Shaping a minibinder against a type II secretion system protein E domain

An arginine, long and positively charged, juts from a strand of the target, a bacterial type II secretion system protein E domain-containing protein from the Microgenomates group. A 67-residue minibinder is modelled with one strand paired to that strand and a helix lying against the greasy surface nearby. All structures and binding effects here come from prediction, with none measured in a laboratory.

Target sequence: MDLGAEPFLIASVLTAVEAQRIVRRICPSCKTSYSPPPEIVSDFKNILGNLYPQDLKELVIYKGKGCKECNNSGYLGRIGIYETIMVTSSIAKMVLERSSAEAIEKQAVSEGMITMFQDGYLKILNGITTLEEILRVAKE

Starting binder: RNRFVLYPDEDGDDRVVAYANDPEAAKALEEFPDDFRPDFEDDDDDPSDILRALAAILLFLARRRRR

Each trial alters the working design, the best so far. Residues belong to the binder unless marked as the target's.

1. Q: Leucine in place of Asp14, glycine in place of Ala18 and proline in place of Ala20: keep or toss, binding-wise? A: Toss; predicted binding worsens. The variant cannot be placed reliably on the target, so its contacts are unknown. Leucine cannot make the salt bridge from loop residue Asp14 to target Arg21, while glycine and proline may unsettle the pairing strand that holds both alanines.

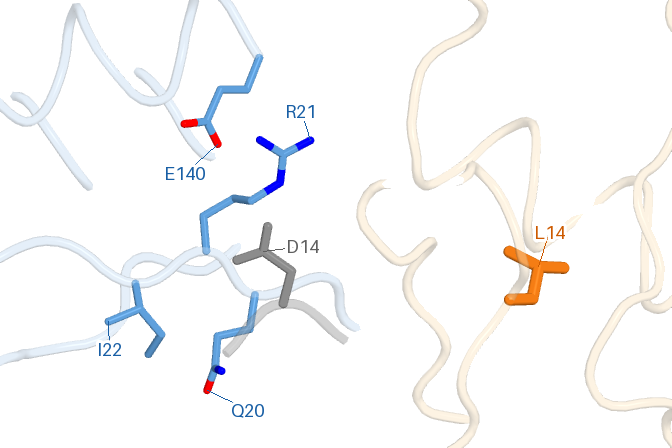
Leucine in place of Asp14, overlaid on the earlier pose near target Gln20, Arg21, Ile22 and Glu140, with the old side chain gray, the new one orange and target residues blue. These views use one predicted model apiece and draw its polar contacts as dashes; some don't hold up in repeat predictions, and the text doesn't count them.

2. Q: Does arginine in place of Asn21 disrupt association with the target? A: No, association is predicted to improve, and this becomes the working design. From the loop after the pairing strand, asparagine hydrogen-bonds to target Thr15 and the backbone of target Ser12. Arginine instead reaches the backbones of target Ala11, Leu14 and Val87 and packs along target Ser12 to Thr15. Its length and hydrogen-bond donors probably suit these backbone oxygens.

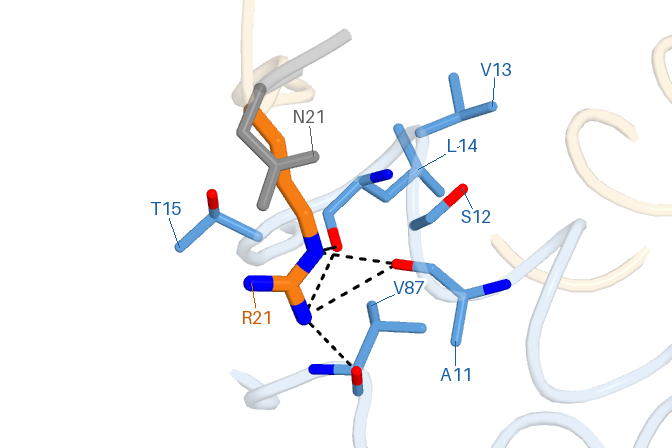
Arginine in place of Asn21, with target Ala11 to Thr15 and Val87.

3. Q: How does the variant with phenylalanine in place of Asp14, lysine in place of Arg15 and phenylalanine in place of Tyr19 stack up against the working design? A: Behind it in predicted binding. Strand pairing survives, but position 14 loses its salt bridge to target Arg21, position 15 its side-chain hydrogen bond to target Gln20, and position 19 its hydrogen bond to target Glu18. The trial cannot say which loss matters.

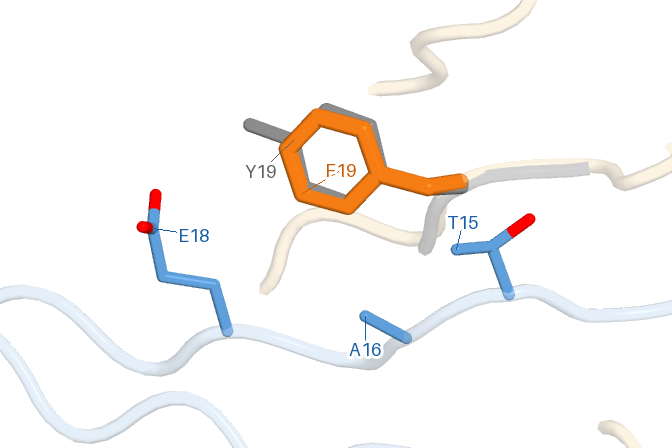
Phenylalanine in place of Tyr19, with target Thr15, Ala16 and Glu18.

4. Q: What happens to binding with valine in place of Asp49? A: It is predicted to weaken. Asp49, on the second helix, forms a salt bridge with target Arg21, whereas valine only grazes that residue and target Ala19. The missing charge pair is the likely cost.

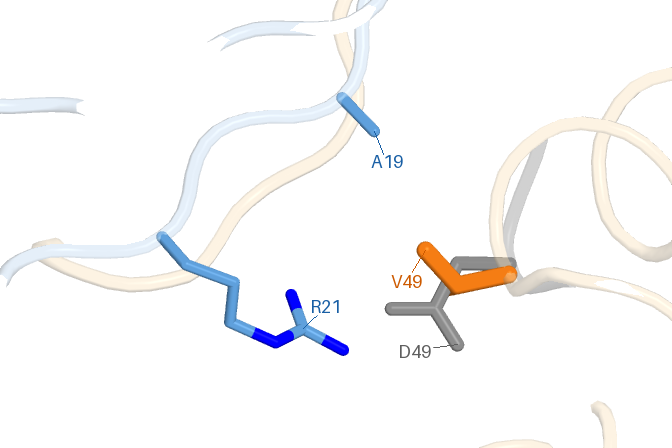
Valine in place of Asp49, with target Ala19 and Arg21.

5. Q: What is the binding outcome of tyrosine in place of Leu29? A: A large predicted reduction. Both side chains pack against target Leu14 from the first helix, so the local contact explains little. Elsewhere, Asp14 loses its salt bridge to target Arg21, and Arg15 comes near that like charge. The bulkier ring may shift how the binder sits.

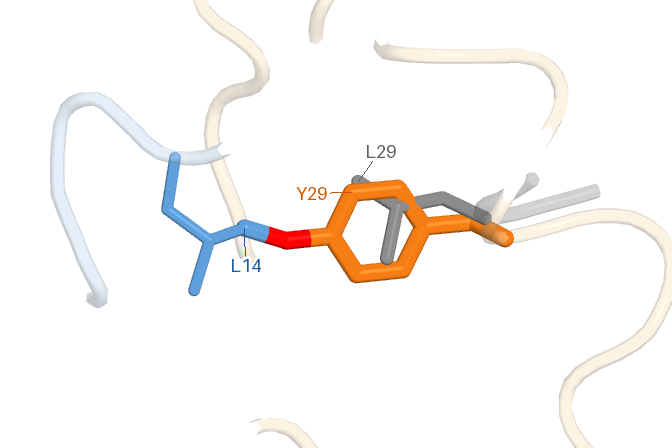
Tyrosine in place of Leu29, with target Leu14.

6. Q: Should leucine in place of Pro8, lysine in place of Arg15 and aspartate in place of Leu58 count as a gain of binding? A: Yes, a predicted gain, and all three enter the working design. Position 8, in the first strand, has no lasting target contact either way. Lys15 keeps the backbone pairing with target Gln20 but drops the side-chain hydrogen bond. On the second helix, Leu58 touches target Ala92 and Val95, while Asp58 touches target Ile10 and Val95. Leu29, Leu54 and Leu61 find extra packing, but no single replacement can take the credit.

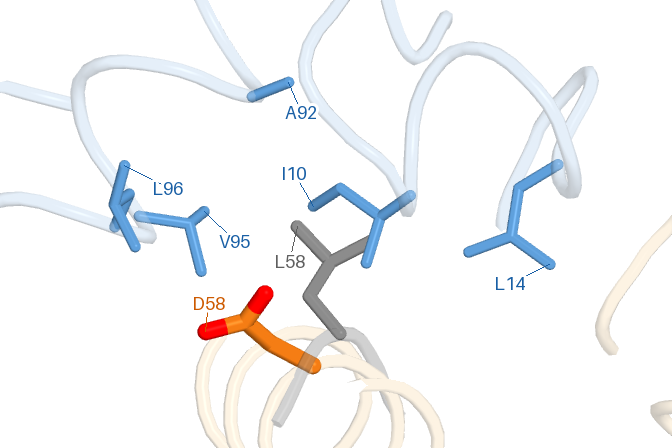
Aspartate in place of Leu58, with target Ile10, Leu14, Ala92, Val95 and Leu96.

7. Q: Lysine in place of Val17, leucine in place of Ile50 and valine in place of Leu51: keep or toss? A: Toss; modelled binding worsens. Lys17 stays paired with target Glu18 and adds a salt bridge to it. On the second helix, position 50 keeps its neighbours, including target Val17 and Ile85, and position 51 still meets target Ala101 and Ile104. The contacts leave the decline unexplained.

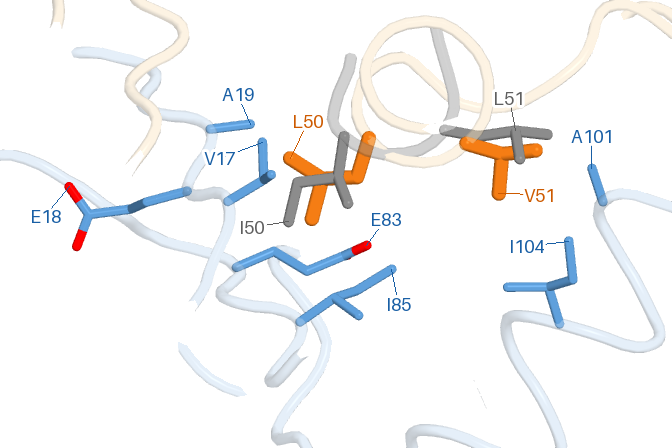
Leucine in place of Ile50 and valine in place of Leu51, with target Val17 to Ala19, Glu83, Ile85, Ala101 and Ile104.

8. Q: Do glycine in place of Pro47, isoleucine in place of Leu54 and proline in place of Leu61 disrupt association? A: Yes, severely, in the prediction. Loop position 47 only brushes target Ala101 in either form. Ile54 keeps target Val95 but trades target Val17 and Ile85 for Ile10. Pro61 gives up leucine's packing on target Leu9, Ile10 and Val13 and, lacking a backbone NH, may also distort the helix.

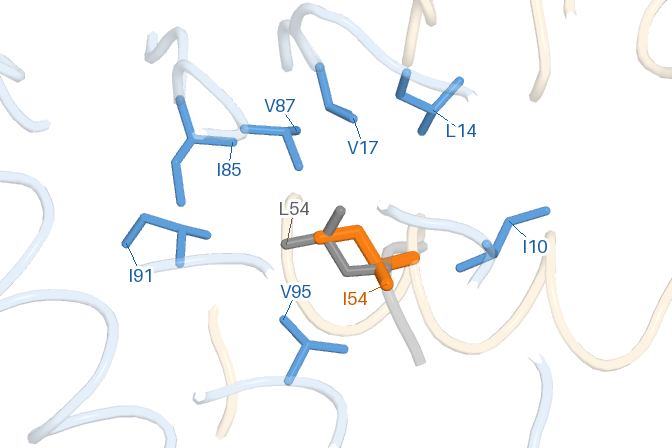
Isoleucine in place of Leu54, with target Ile10, Leu14, Val17, Ile85 and Val95.

9. Q: How does phenylalanine in place of Asp14, alone, compare with the working design? A: It falls behind in predicted binding. The ring packs on target Arg21 and removes a negative charge from near target Glu140, but the salt bridge goes, as does the hydrogen bond from Tyr19 to target Glu18. Charge pairing here seems worth more than nonpolar contact.

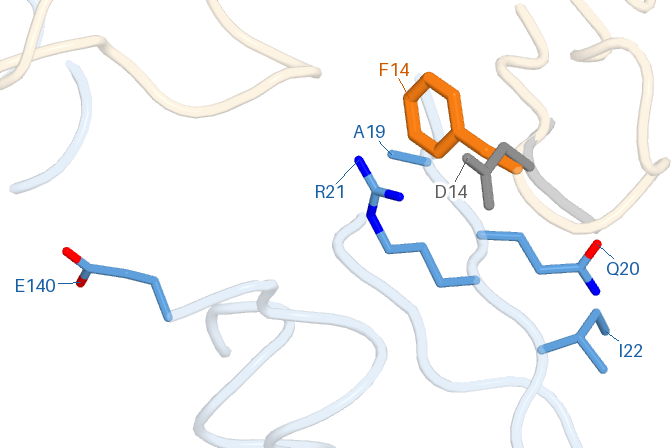
Phenylalanine in place of Asp14, with target Ala19 to Ile22 and Glu140.

10. Q: What happens to binding with glutamine in place of Arg21, phenylalanine in place of Leu54 and methionine in place of Ile57? A: It is predicted to get much weaker. Gln21 retains the hydrogen bonds to the backbones of target Ala11 and Leu14, though it is uncharged. Phe54 and Met57 keep their old partners and add target Ile10, while Asp58 leaves target Val95. Crowding along the helix is possible, but the contacts give no clear cause.

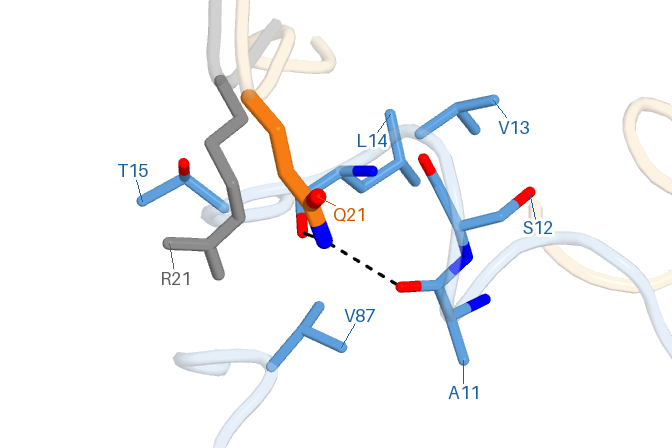
Glutamine in place of Arg21, with target Ala11 to Thr15 and Val87.

11. Q: What is the binding outcome of isoleucine in place of Val16, isoleucine in place of Leu54 and phenylalanine in place of Asp58? A: A predicted reduction. Strand position 16 stays at the fringe of the interface. Phe58 adds packing on target Ala11, Ala92 and Leu96, yet Ile54 again loses target Ile85. Leucine's shape may fit this hollow better, though the replacements are not separated.

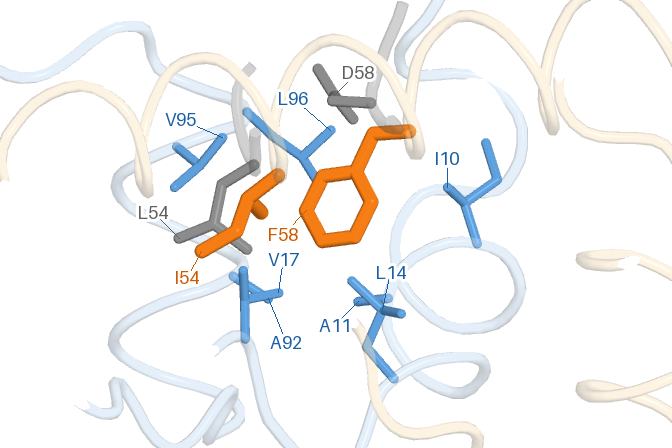
Isoleucine in place of Leu54 and phenylalanine in place of Asp58, with target Ile10, Ala11, Leu14, Val17, Ala92, Val95 and Leu96.

12. Q: Do tyrosine in place of Asp13, leucine in place of Lys15 and alanine in place of Leu51 make a gain-of-binding variant? A: No, it is predicted to lose binding. In the loop, Tyr13 exchanges a salt bridge with target Arg78 for packing and a hydrogen bond. Leu15 meets target Gln20 as lysine does, while the short Ala51 no longer reaches target Ile104. The lost charge pair or the lost packing could be responsible.

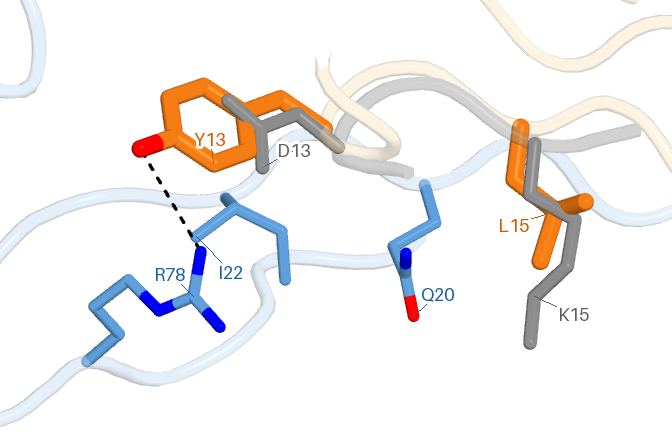
Tyrosine in place of Asp13 and leucine in place of Lys15, with target Gln20, Ile22 and Arg78.

13. Q: Asparagine in place of Asp14, lysine in place of Arg21 and alanine in place of Leu54: keep or toss? A: Toss; predicted binding worsens sharply. Asn14 cannot form the salt bridge to target Arg21. Lys21 hydrogen-bonds to the backbone of target Ala11 but misses that of Leu14. Ala54 keeps only target Val95, probably leaving a gap beside target Val17 and Ile85. All three may contribute.

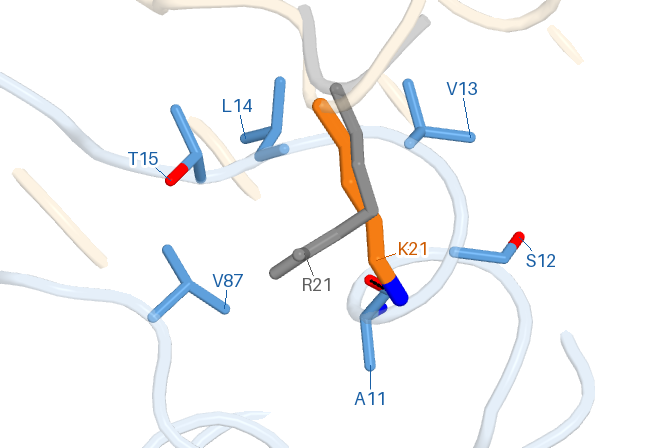
Lysine in place of Arg21, with target Ala11 to Thr15 and Val87.

14. Q: Do serine in place of Pro47, isoleucine in place of Leu51 and phenylalanine in place of Ala55 disrupt association? A: No, association is predicted to improve, and all three join the working design. Ser47, like proline, hardly meets target Ala101. Ile51 keeps target Ala101 and Ile104 and adds Glu105. Where alanine has no lasting contact, Phe55 lies on target Val95, Arg98 and Ile104. Fuller packing is a plausible reason, with each replacement's share unknown.

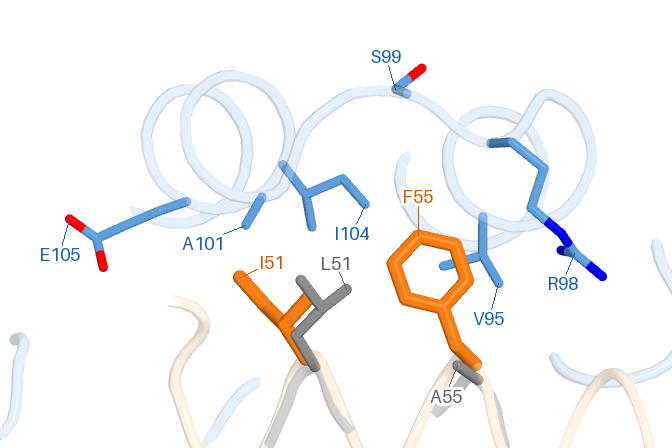
Isoleucine in place of Leu51 and phenylalanine in place of Ala55, with target Val95, Arg98, Ser99, Ala101, Ile104 and Glu105.

15. Q: How does the variant with glutamine in place of Asp14, tyrosine in place of Ala53 and tyrosine in place of Ile57 stack up? A: Far behind the working design in predicted binding. Gln14 touches target Arg21 without a salt bridge. On the second helix, Tyr53 loses alanine's faint contact with target Val17, and Tyr57 adds target Val13 to its packing on Leu14. The lost charge fits earlier trials, and the large rings may add strain.

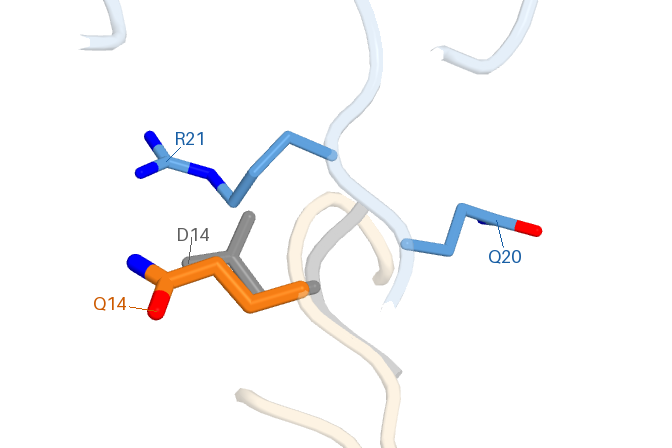
Glutamine in place of Asp14, with target Gln20 and Arg21.

16. Q: What happens to binding with isoleucine in place of Val16? A: Nothing really; the prediction is roughly unchanged, and valine stays. Both side chains merely skim target Val17 to Ala19. This suggests that the decline in trial 11 comes from position 54 or 58.

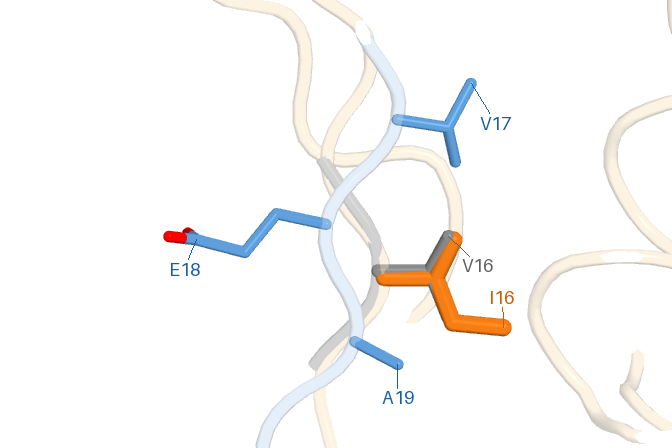
Isoleucine in place of Val16, with target Val17, Glu18 and Ala19.

17. Q: What is the binding outcome of asparagine in place of Phe55? A: No meaningful predicted shift, so phenylalanine stays. Asparagine gives up target Ile104 and only grazes target Val95 and Arg98. The ring's packing therefore seems dispensable, and the gain in trial 14 may owe more to Ile51 or Ser47.

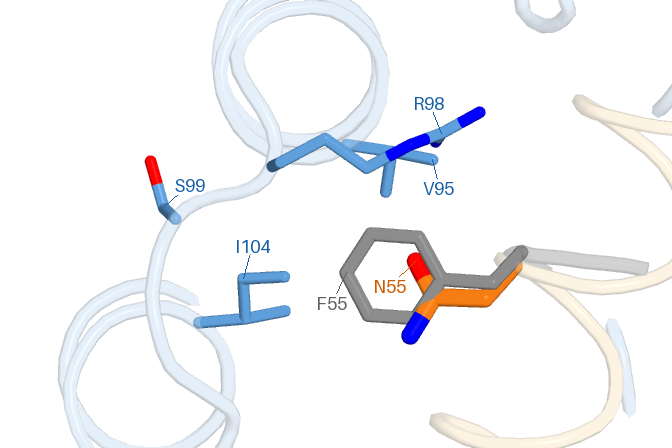
Asparagine in place of Phe55, with target Val95, Arg98, Ser99 and Ile104.

The best design overall comes from trial 14 and carries Leu8, Lys15, Arg21, Ser47, Ile51, Phe55 and Asp58. Its predicted binding is far better than the start's, and its confidently modelled interface includes a salt bridge from Asp58 to target Arg98.

Final binder: RNRFVLYLDEDGDDKVVAYARDPEAAKALEEFPDDFRPDFEDDDDDSSDIIRALFAIDLFLARRRRR

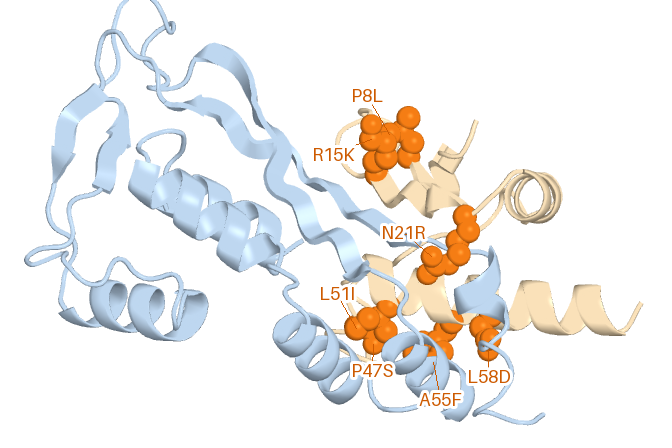
The final complex, with the target pale blue, the binder pale orange and side chains that differ from the start as orange spheres.

The predictions favor a binder whose strand pairs with target Thr15 to Gln20 through the backbones of positions 15, 17 and 19. They favor arginine at 21, reaching for the target's backbone, and aspartates at 14 and 49 facing target Arg21, each supported by a single replacement. Asp13 beside target Arg78 fits the same pattern on weaker evidence.

Along the second helix, the favored design has aliphatic side chains at 50, 51, 54, 57 and 61 covering the target's greasy surface. Every variant that alters Leu54 fares worse, although always alongside other replacements. Position 16 tolerates isoleucine, 55 tolerates asparagine, and 58 need not be nonpolar.

The predictions argue against removing the charges that face target Arg21, against tyrosine at 29 and, less certainly, against proline in the pairing strand or second helix. Extra contacts alone do not ensure better predicted binding.